# Swapping residues in an antibody against a bean protein

The target is a bifunctional inhibitor/plant lipid transfer protein/seed storage helical domain-containing protein from *Phaseolus vulgaris*.

Target sequence: MVWPTRLSEGQMPASCDEYNPLFSPCVPYLVNPDFGIPSPRCCAGAAQVFGKANNPAAIQKLCTCLVVTMPSLSFKPQKLTQLSAACKIKLLFPIDKCIKA

Starting antibody Fv: VH: EVQLVESGGGLVQPGGSLRLSCAASGFTSSDLDMHWVRQAPGKGLEWVAYIIAELSYTSYADSVKGRFTISADTSKNTAYLQMNSLRAEDTAVYYCARVTNPEVEPIDYWGQGTLVTVSS VL: DIQMTQSPSSLSASVGDRVTITCRASQSIGNSLAWYQQKPGKAPKLLIYSASSLQSGVPSRFSGSRSGTDFTLTISSLQPEDFATYYCQQHAGLPYTFGQGTKVEIK

Backbone model:
């Protein structure tokens, strides 16, 4: 897995725009270490996003978008694992390793 | 004018099935997201199910998982609750309910309710 | 699941009284708490959302407050139309859960 250079460009790939409206309800959960409950709209959007990551190319696309997004929002990869568990979404790949490496 | 109208309640034997409908009108959003909440006679409120039709998202209370199915027909602005394997404890007034402010997500519109009685 | 413990289960009061109803969440829900009023044979009506925000069209004698996981509904001067059952509800996450209700009765 090759991680793109982060922070040097400001522009997110156009293919990541589909994730913004789906994941934006999750931002309060992801950035708050003490807030432990994702909203219903967060869980609905997360299910769509993680459901799209069902093959290697889709997983790589999601990982690329998360790497670009995560530093600007200052949330930790453990919150993504906690999100899938709290929303009862079955992940087919280790999402925390996607953005840690 | 905003309206939520439930229908389909009635008397049914244990183990039977019933389908409730909730017709929505007057809402400015085309997104059809709907809750079902029930209230047993003389008792409090219990959340049952939720759908966001646009996202094909559904969620159920543990007490009804596997027995109830929520669905929607966006062309008719109508949500449905298919109730199978009904039990006496499912006896309640069933309300459909909607969130019009998705940023804060409180239920702020309720239908009039439809009574479901499960009795031999 | 988040339990909502509401107290008292009932109270008797006179017109003009100050009435206070409390609700406790079993875990942090931030400000994501709503209060509903329900009269017999009617659907619940939203009074307060986000712990303290007054719903449009609700009289200003209703107010809500939060301290940690403890939430309070206050009716500053009870009116005849306020005799009803009141429910709290967390709207932080599914399953939505309600307190067991508080019946406010005329003394």
């Amino acid at each position: 897995m090759v991680w793109p250079t982060r922070l040097s460009e400001g522009q997110m790939p156009a293919s990541c725009d589909e994730y913004n409206p789906l994941f934006s309800p999750c931002v309060p959960y992801l950035v708050n270490p003490d807030f432990g409950i994702p909203s219903p709209r967060c869980c609905a959007g997360a299910a769509q996003v993680f459901g799209k990551a069902n093959n290697p190319a889709a997983i790589q696309k999601l990982c690329t978008c998360l790497v670009v997004t995560m530093p600007s929002l200052s949330f930790k990869p453990q919150k993504l694992t906690q999100l899938s568990a709290a929303c009862k979404i079955k992940l087919l790949f280790p999402i925390d390793k996607c953005i840690k490496a | 004018e905003v309206q939520l109208v439930e229908s389909g309640g009635g008397l049914v034997q244990p183990g039977g099935s019933l389908r409730l409908s909730c017709a929505a009108s007057g809402f400015t959003s085309s997104d059809l997201d709907m809750h079902w909440v029930r209230q047993a006679p003389g008792k409090g409120l219990e959340w049952v199910a939720y759908i966001i039709a646009e996202l094909s998202y559904t969620s159920y209370a543990d007490s009804v998982k596997g027995r109830f199915t929520i669905s929607a027909d966006t062309s008719k602005n109508t949500a449905y609750l298919q109730m199978n394997s009904l039990r006496a404890e499912d006896t309640a007034v069933y309300y459909c309910a909607r969130v019009t402010n998705p940023e804060v997500e409180p239920i702020d519109y309720w239908g009039q309710g439809t009574l479901v009685t499960v009795s031999s | 699941d988040i339990q909502m413990t509401q107290s008292p289960s009932s109270l008797s009061a006179s017109v003009g009284d100050r009435v206070t109803i409390t609700c406790r969440a079993s875990q942090s829900i931030g400000n994501s708490l709503a209060w509903y009023q329900q009269k017999p044979g009617k659907a619940p009506k939203l009074l307060i959302y986000s712990a303290s925000s007054l719903q449009s069209g609700v009289p200003s004698r209703f107010s809500g407050s939060r301290s940690g996981t403890d939430f309070t509904l206050t009716i500053s001067s009870l009116q005849p139309e306020d005799f009803a059952t009141y429910y709290c509800q967390q709207h932080a996450g599914l399953p939505y859960t309600f307190g067991q209700g508080t019946k406010v009765e005329i003394k």

Binder residues are marked HC (heavy chain) or LC (light chain); unmarked residues are the target's. Numbering runs sequentially along each chain.

The site joins a loop, Pro33 to Ser39, with a helix bearing Pro40, Arg41 and Ala44. Initially, HC Asp31 and HC Asp33 form salt bridges with Arg41, while HC Tyr50, LC Leu94 and LC Tyr96 gather around Pro40. All structures and effects on binding here are computational predictions, not measurements.

## Trial 1

Problem: How does the starting design respond to HC L55W in CDR-H2 and HC E105Y in CDR-H3?

Solution: Predicted affinity falls sharply. Originally, HC Leu55 rests against Ala44 and Gln48, and HC Glu105 against Pro40 and Arg41. The larger aromatics may crowd the helix, but the variant cannot be placed reliably. The start remains the working design.

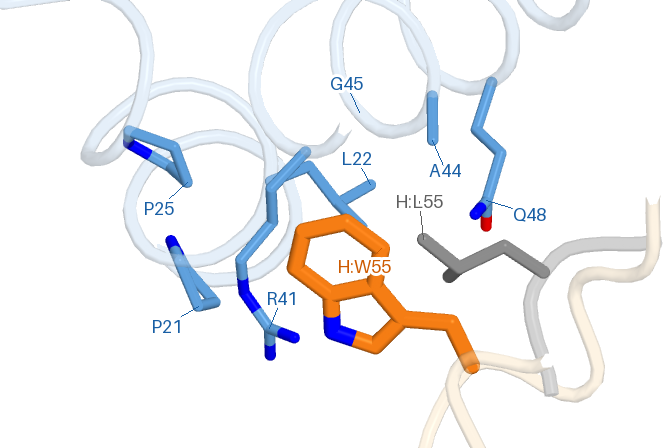
HC L55W near Leu22, Ala44 and Gln48, with the old side chain gray, the new orange and target residues blue. Throughout, dashed lines are the polar contacts of just the one model drawn; the text goes by what most predictions agree on, which may be fewer bonds.

## Trial 2

Problem: What follows from HC I52T in CDR-H2 and LC S32V in CDR-L1?

Solution: The pair is predicted to be advantageous and joins the working design. LC Val32 meets Phe35, whereas serine had no stable partner. HC Thr52 gives up isoleucine's packing against Arg41 and only grazes Ala44.

Elsewhere, HC Tyr57 reaches Ala47, HC Asp62 pairs with Lys88, and LC Ser28 hydrogen-bonds to the Asp34 backbone. These gains may outweigh losing the HC Asp31 salt bridge and HC Leu55's Ala44 contact and Gln48 hydrogen bond. Neither swap can be credited alone.

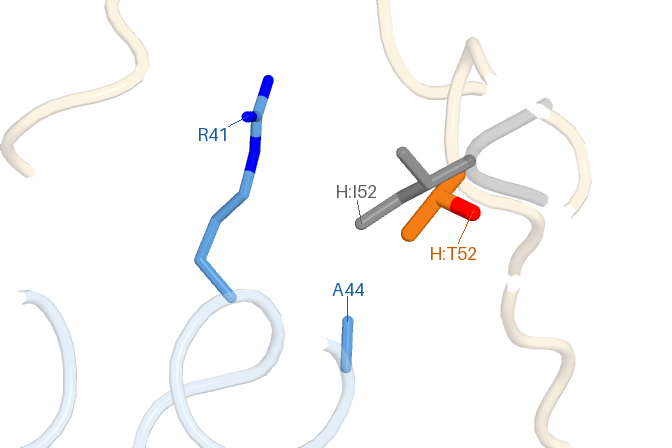
HC I52T beside Arg41 and Ala44.

## Trial 3

Problem: What happens with HC E105W and, in CDR-L3, LC G93M?

Solution: These swaps are predicted to be severely damaging and are discarded. In the working design, HC Glu105 hydrogen-bonds to Ser39 and the Arg41 backbone, while LC Gly93 skims Ile37, Pro38 and Pro40. No dependable complex emerges. Tryptophan probably cannot replace glutamate as a hydrogen-bond acceptor, and methionine may lack room.

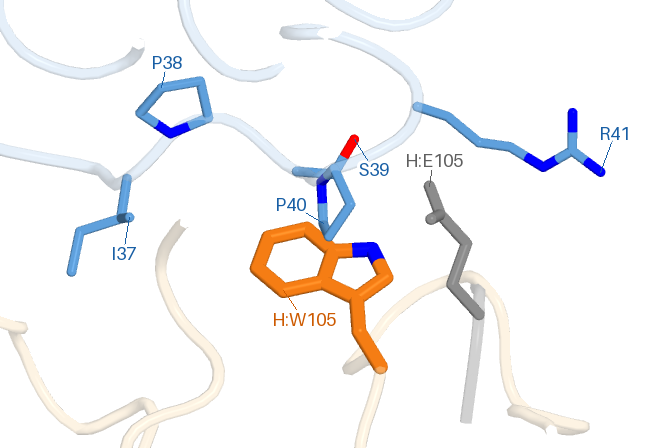
HC E105W with Ser39, Pro40 and Arg41.

## Trial 4

Problem: How does HC Y57I in CDR-H2 fare alongside HC E105F?

Solution: Predicted affinity falls steeply, so neither stays. HC Tyr57 had covered Cys43, Ala44 and Ala47 and hydrogen-bonded to the Cys87 backbone. Both swaps remove hydrogen-bonding groups, a plausible cost, though the new arrangement is too uncertain to inspect.

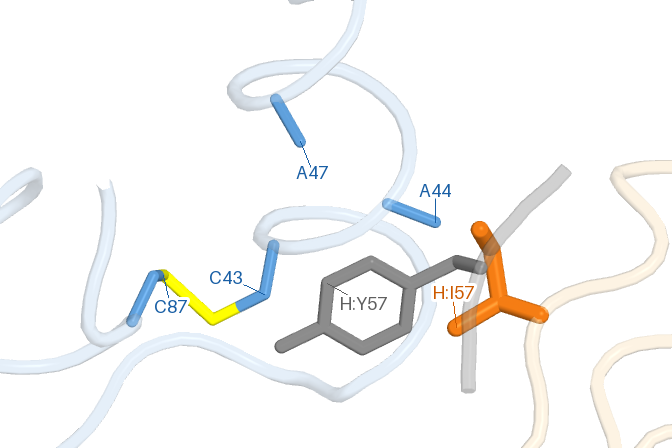
HC Y57I with Cys43, Ala44, Ala47 and Cys87.

## Trial 5

Problem: What comes of HC E103D in CDR-H3 with the reversion LC V32S?

Solution: Predicted affinity falls, and the working design stands. Neither acid at HC 103 holds a lasting contact. LC Ser32 loses valine's contact with Phe35, while LC Ser28, LC Gly30 and LC Arg66 lose bonds to Asp34. HC Pro102 gains packing against Arg41, apparently too little to offset the looser target loop.

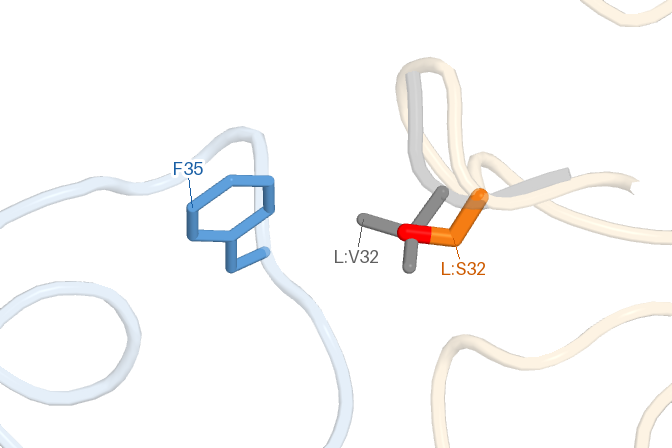
LC V32S beside Phe35.

## Trial 6

Problem: What is the effect of HC D33Y in CDR-H1 with LC G30P in CDR-L1?

Solution: The combination is predicted to be highly damaging and is dropped. Tyrosine lacks the charge that paired HC Asp33 with Arg41. Proline, rigid and without an amide hydrogen, may disrupt the backbone hydrogen bond between LC Gly30 and Asp34. With no trustworthy structure, both explanations remain inferences.

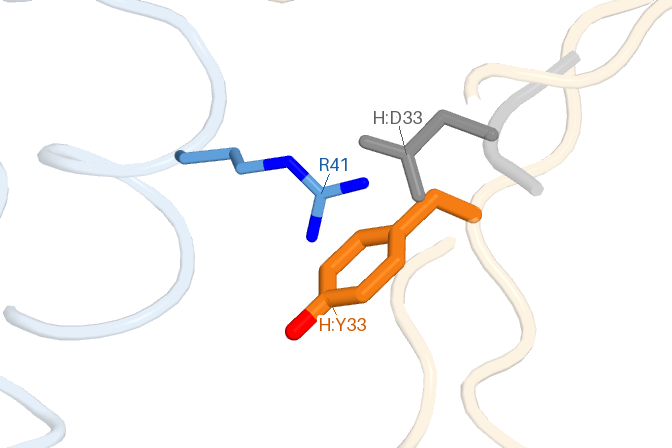
HC D33Y beside Arg41.

## Trial 7

Problem: Where do HC Y50F in CDR-H2 and LC A92G in CDR-L3 lead?

Solution: Predicted affinity falls, and both are set aside. HC Phe50 still meets Pro40, and LC Gly92 trades alanine's glancing contacts for a backbone hydrogen bond with Ser39. HC Thr52 and HC Leu55 gain helix contacts. However, LC Ser28 and LC Arg66 lose bonds to Asp34, and HC Asp62 loses its Lys88 salt bridge, which may matter more.

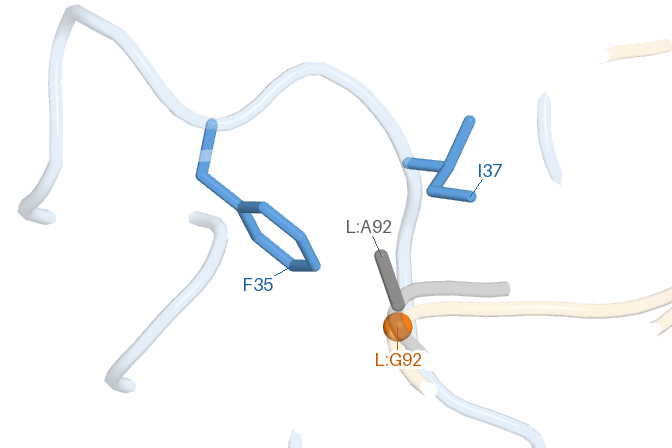
LC A92G near Phe35 and Ile37, with the old binder laid onto the new pose.

## Trial 8

Problem: How do HC D33E and HC Y57G affect the design?

Solution: A large fall in predicted affinity rules them out, and no reliable pose is found. Glutamate keeps the charge facing Arg41, but its extra length may misplace it. Glycine removes the whole ring that lay across Cys43, Ala44 and Ala47. Either could be responsible.

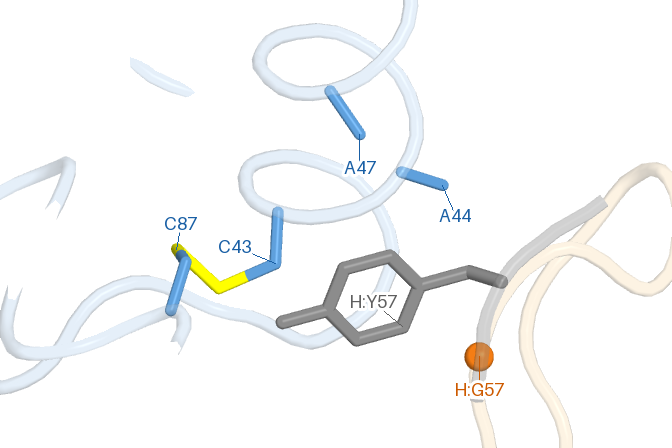
HC Y57G with Cys43, Ala44, Ala47 and Cys87.

## Trial 9

Problem: What if HC D33S accompanies HC Y50K?

Solution: The pair is predicted to be severely damaging and is not kept. Serine cannot form the Arg41 salt bridge, and lysine replaces a ring against Pro40 with a positive charge. That may repel Arg41, although the variant's placement is unresolved.

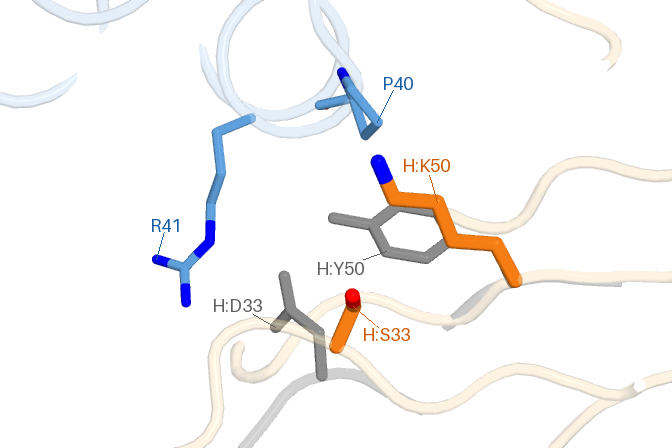
HC Y50K and HC D33S near Pro40 and Arg41, with the variant laid onto the earlier design's pose.

## Trial 10

Problem: What results from HC T52L with LC G30S?

Solution: Predicted affinity rises, making this the working design. HC Leu52 lies against Arg41, where threonine had only brushed Ala44. LC Ser30 retains glycine's backbone bond to Asp34 and adds packing against Asp34 and Phe35. HC Leu55 also gains Leu22 and recovers its Ala44 contact and Gln48 bond. Closer fit at both helix and loop plausibly explains the joint gain.

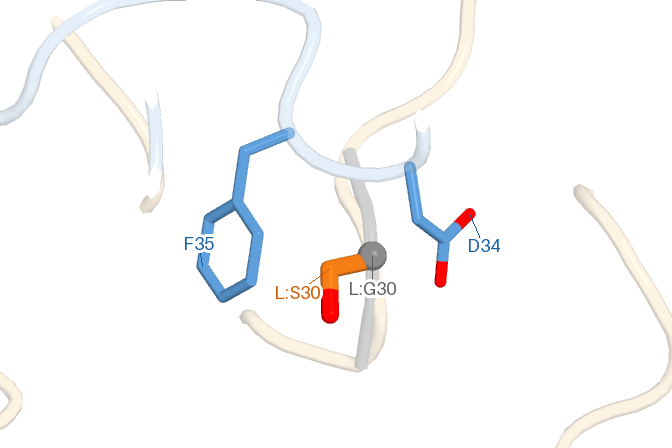
LC G30S beside Asp34 and Phe35.

## Trial 11

Problem: How do two tryptophans, HC E105W and LC V32W, perform?

Solution: Predicted affinity falls heavily, leaving the working design unchanged. No convincing complex is modelled. Losing HC Glu105's bonds to Ser39 and Arg41 is a likely cause, though LC Trp32 may also be too large for valine's place beside Phe35.

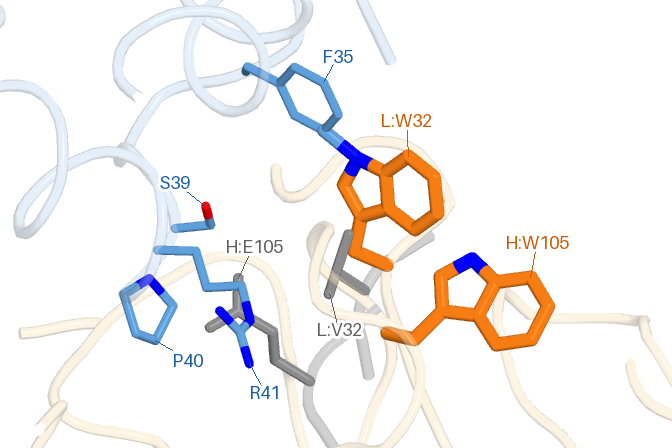
HC E105W and LC V32W with Phe35, Ser39, Pro40 and Arg41.

## Trial 12

Problem: What does HC S30N in CDR-H1 do together with LC V32S?

Solution: The swaps are predicted to be advantageous, and both carry forward. Neither residue at HC 30 engages the target steadily, and LC Ser32 gives up the Phe35 contact, so contacts do not explain the gain. Unlike in trial 5, the reversion comes with no loss of Asp34 bonds.

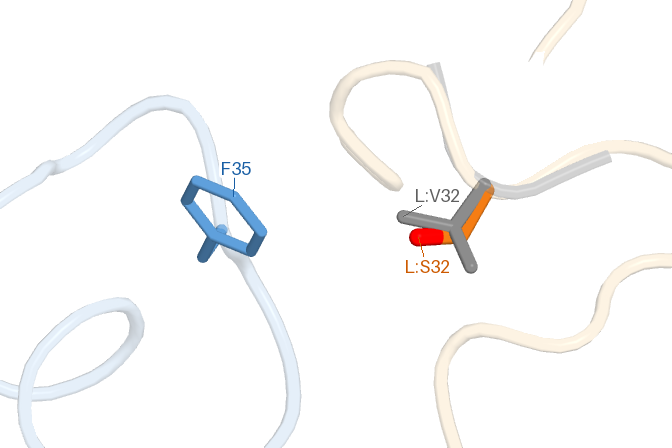
LC V32S next to Phe35.

## Trial 13

Problem: What follows from HC L55P and, in CDR-L3, LC Y96N?

Solution: Predicted affinity falls sharply, and the pair is rejected. HC Pro55 keeps leucine's packing partners but loses the backbone bond to Gln48. LC Asn96 loses tyrosine's contact with Pro40. HC Glu105 also loses its hydrogen bonds, suggesting a disturbed grip on the helix that a salt bridge from HC Asp62 to Lys88 cannot repair.

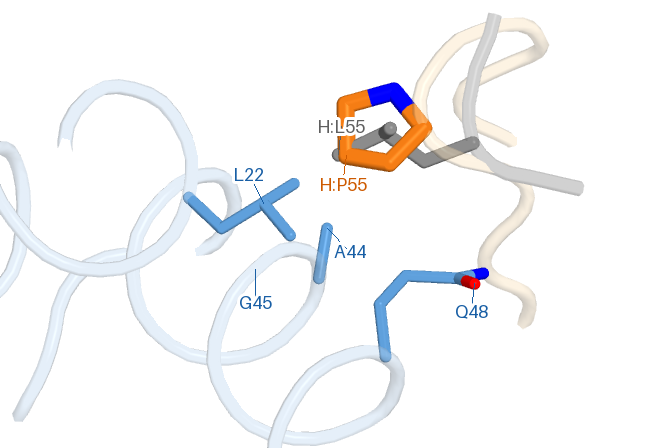
HC L55P among Leu22, Ala44, Gly45 and Gln48.

## Trial 14

Problem: How does HC D33Y fare with LC S30H?

Solution: This pairing is predicted to be damaging and is not adopted. LC His30 preserves serine's contacts with Asp34 and Phe35, whereas HC Tyr33 only grazes Arg41. The missing salt bridge is the likelier cause.

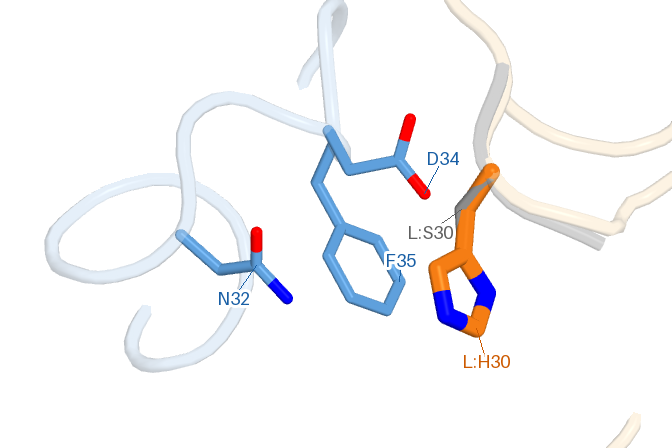
LC S30H with Asn32, Asp34 and Phe35.

## Trial 15

Problem: What happens with HC Y57N and, in CDR-L1, LC I29L?

Solution: Predicted affinity falls greatly, so the working design stays. The variant has no credible pose. LC Ile29 had little contact with Asp34, although it may shape its own loop. Asparagine probably cannot cover Cys43, Ala44 and Ala47 as HC Tyr57 does.

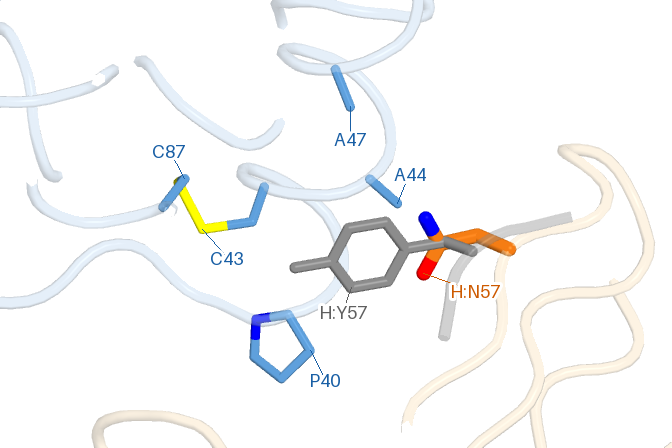
HC Y57N near Cys43, Ala44 and Ala47.

## What the target wants

The best design comes from trial 12 and is predicted to bind far better than the start. Its net swaps are HC S30N, HC I52L and LC G30S.

Final sequence: VH: EVQLVESGGGLVQPGGSLRLSCAASGFTSNDLDMHWVRQAPGKGLEWVAYILAELSYTSYADSVKGRFTISADTSKNTAYLQMNSLRAEDTAVYYCARVTNPEVEPIDYWGQGTLVTVSS VL: DIQMTQSPSSLSASVGDRVTITCRASQSISNSLAWYQQKPGKAPKLLIYSASSLQSGVPSRFSGSRSGTDFTLTISSLQPEDFATYYCQQHAGLPYTFGQGTKVEIK

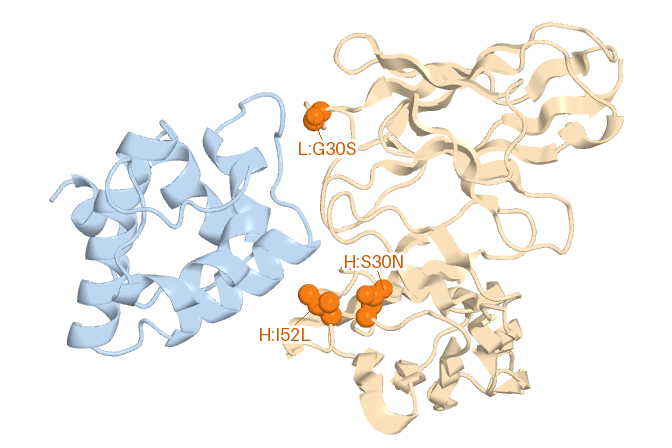
The final complex, with the target pale blue, the binder pale orange and side chains that differ from the start as orange spheres.

Because swaps come in pairs, preferences at single positions are inferred. Around Arg41, the predictions favor aspartate at HC 33, supported by HC Asp31 and HC Leu52, and glutamate at HC 105 to accept hydrogen bonds where the helix begins. Along the helix, they favor broad nonpolar surfaces: HC Tyr50, LC Leu94 and LC Tyr96 around Pro40, with HC Leu55 and HC Tyr57 around Ala44.

At the target loop, they favor a small serine at LC 30, with LC Ser28 and LC Arg66 holding Asp34; valine at LC 32 appears dispensable. They disfavor aromatics at HC 105, replacing HC Asp33, removing the rings at HC 57 or LC 96, and proline at HC 55 or LC 30, where the backbone bonds to the target.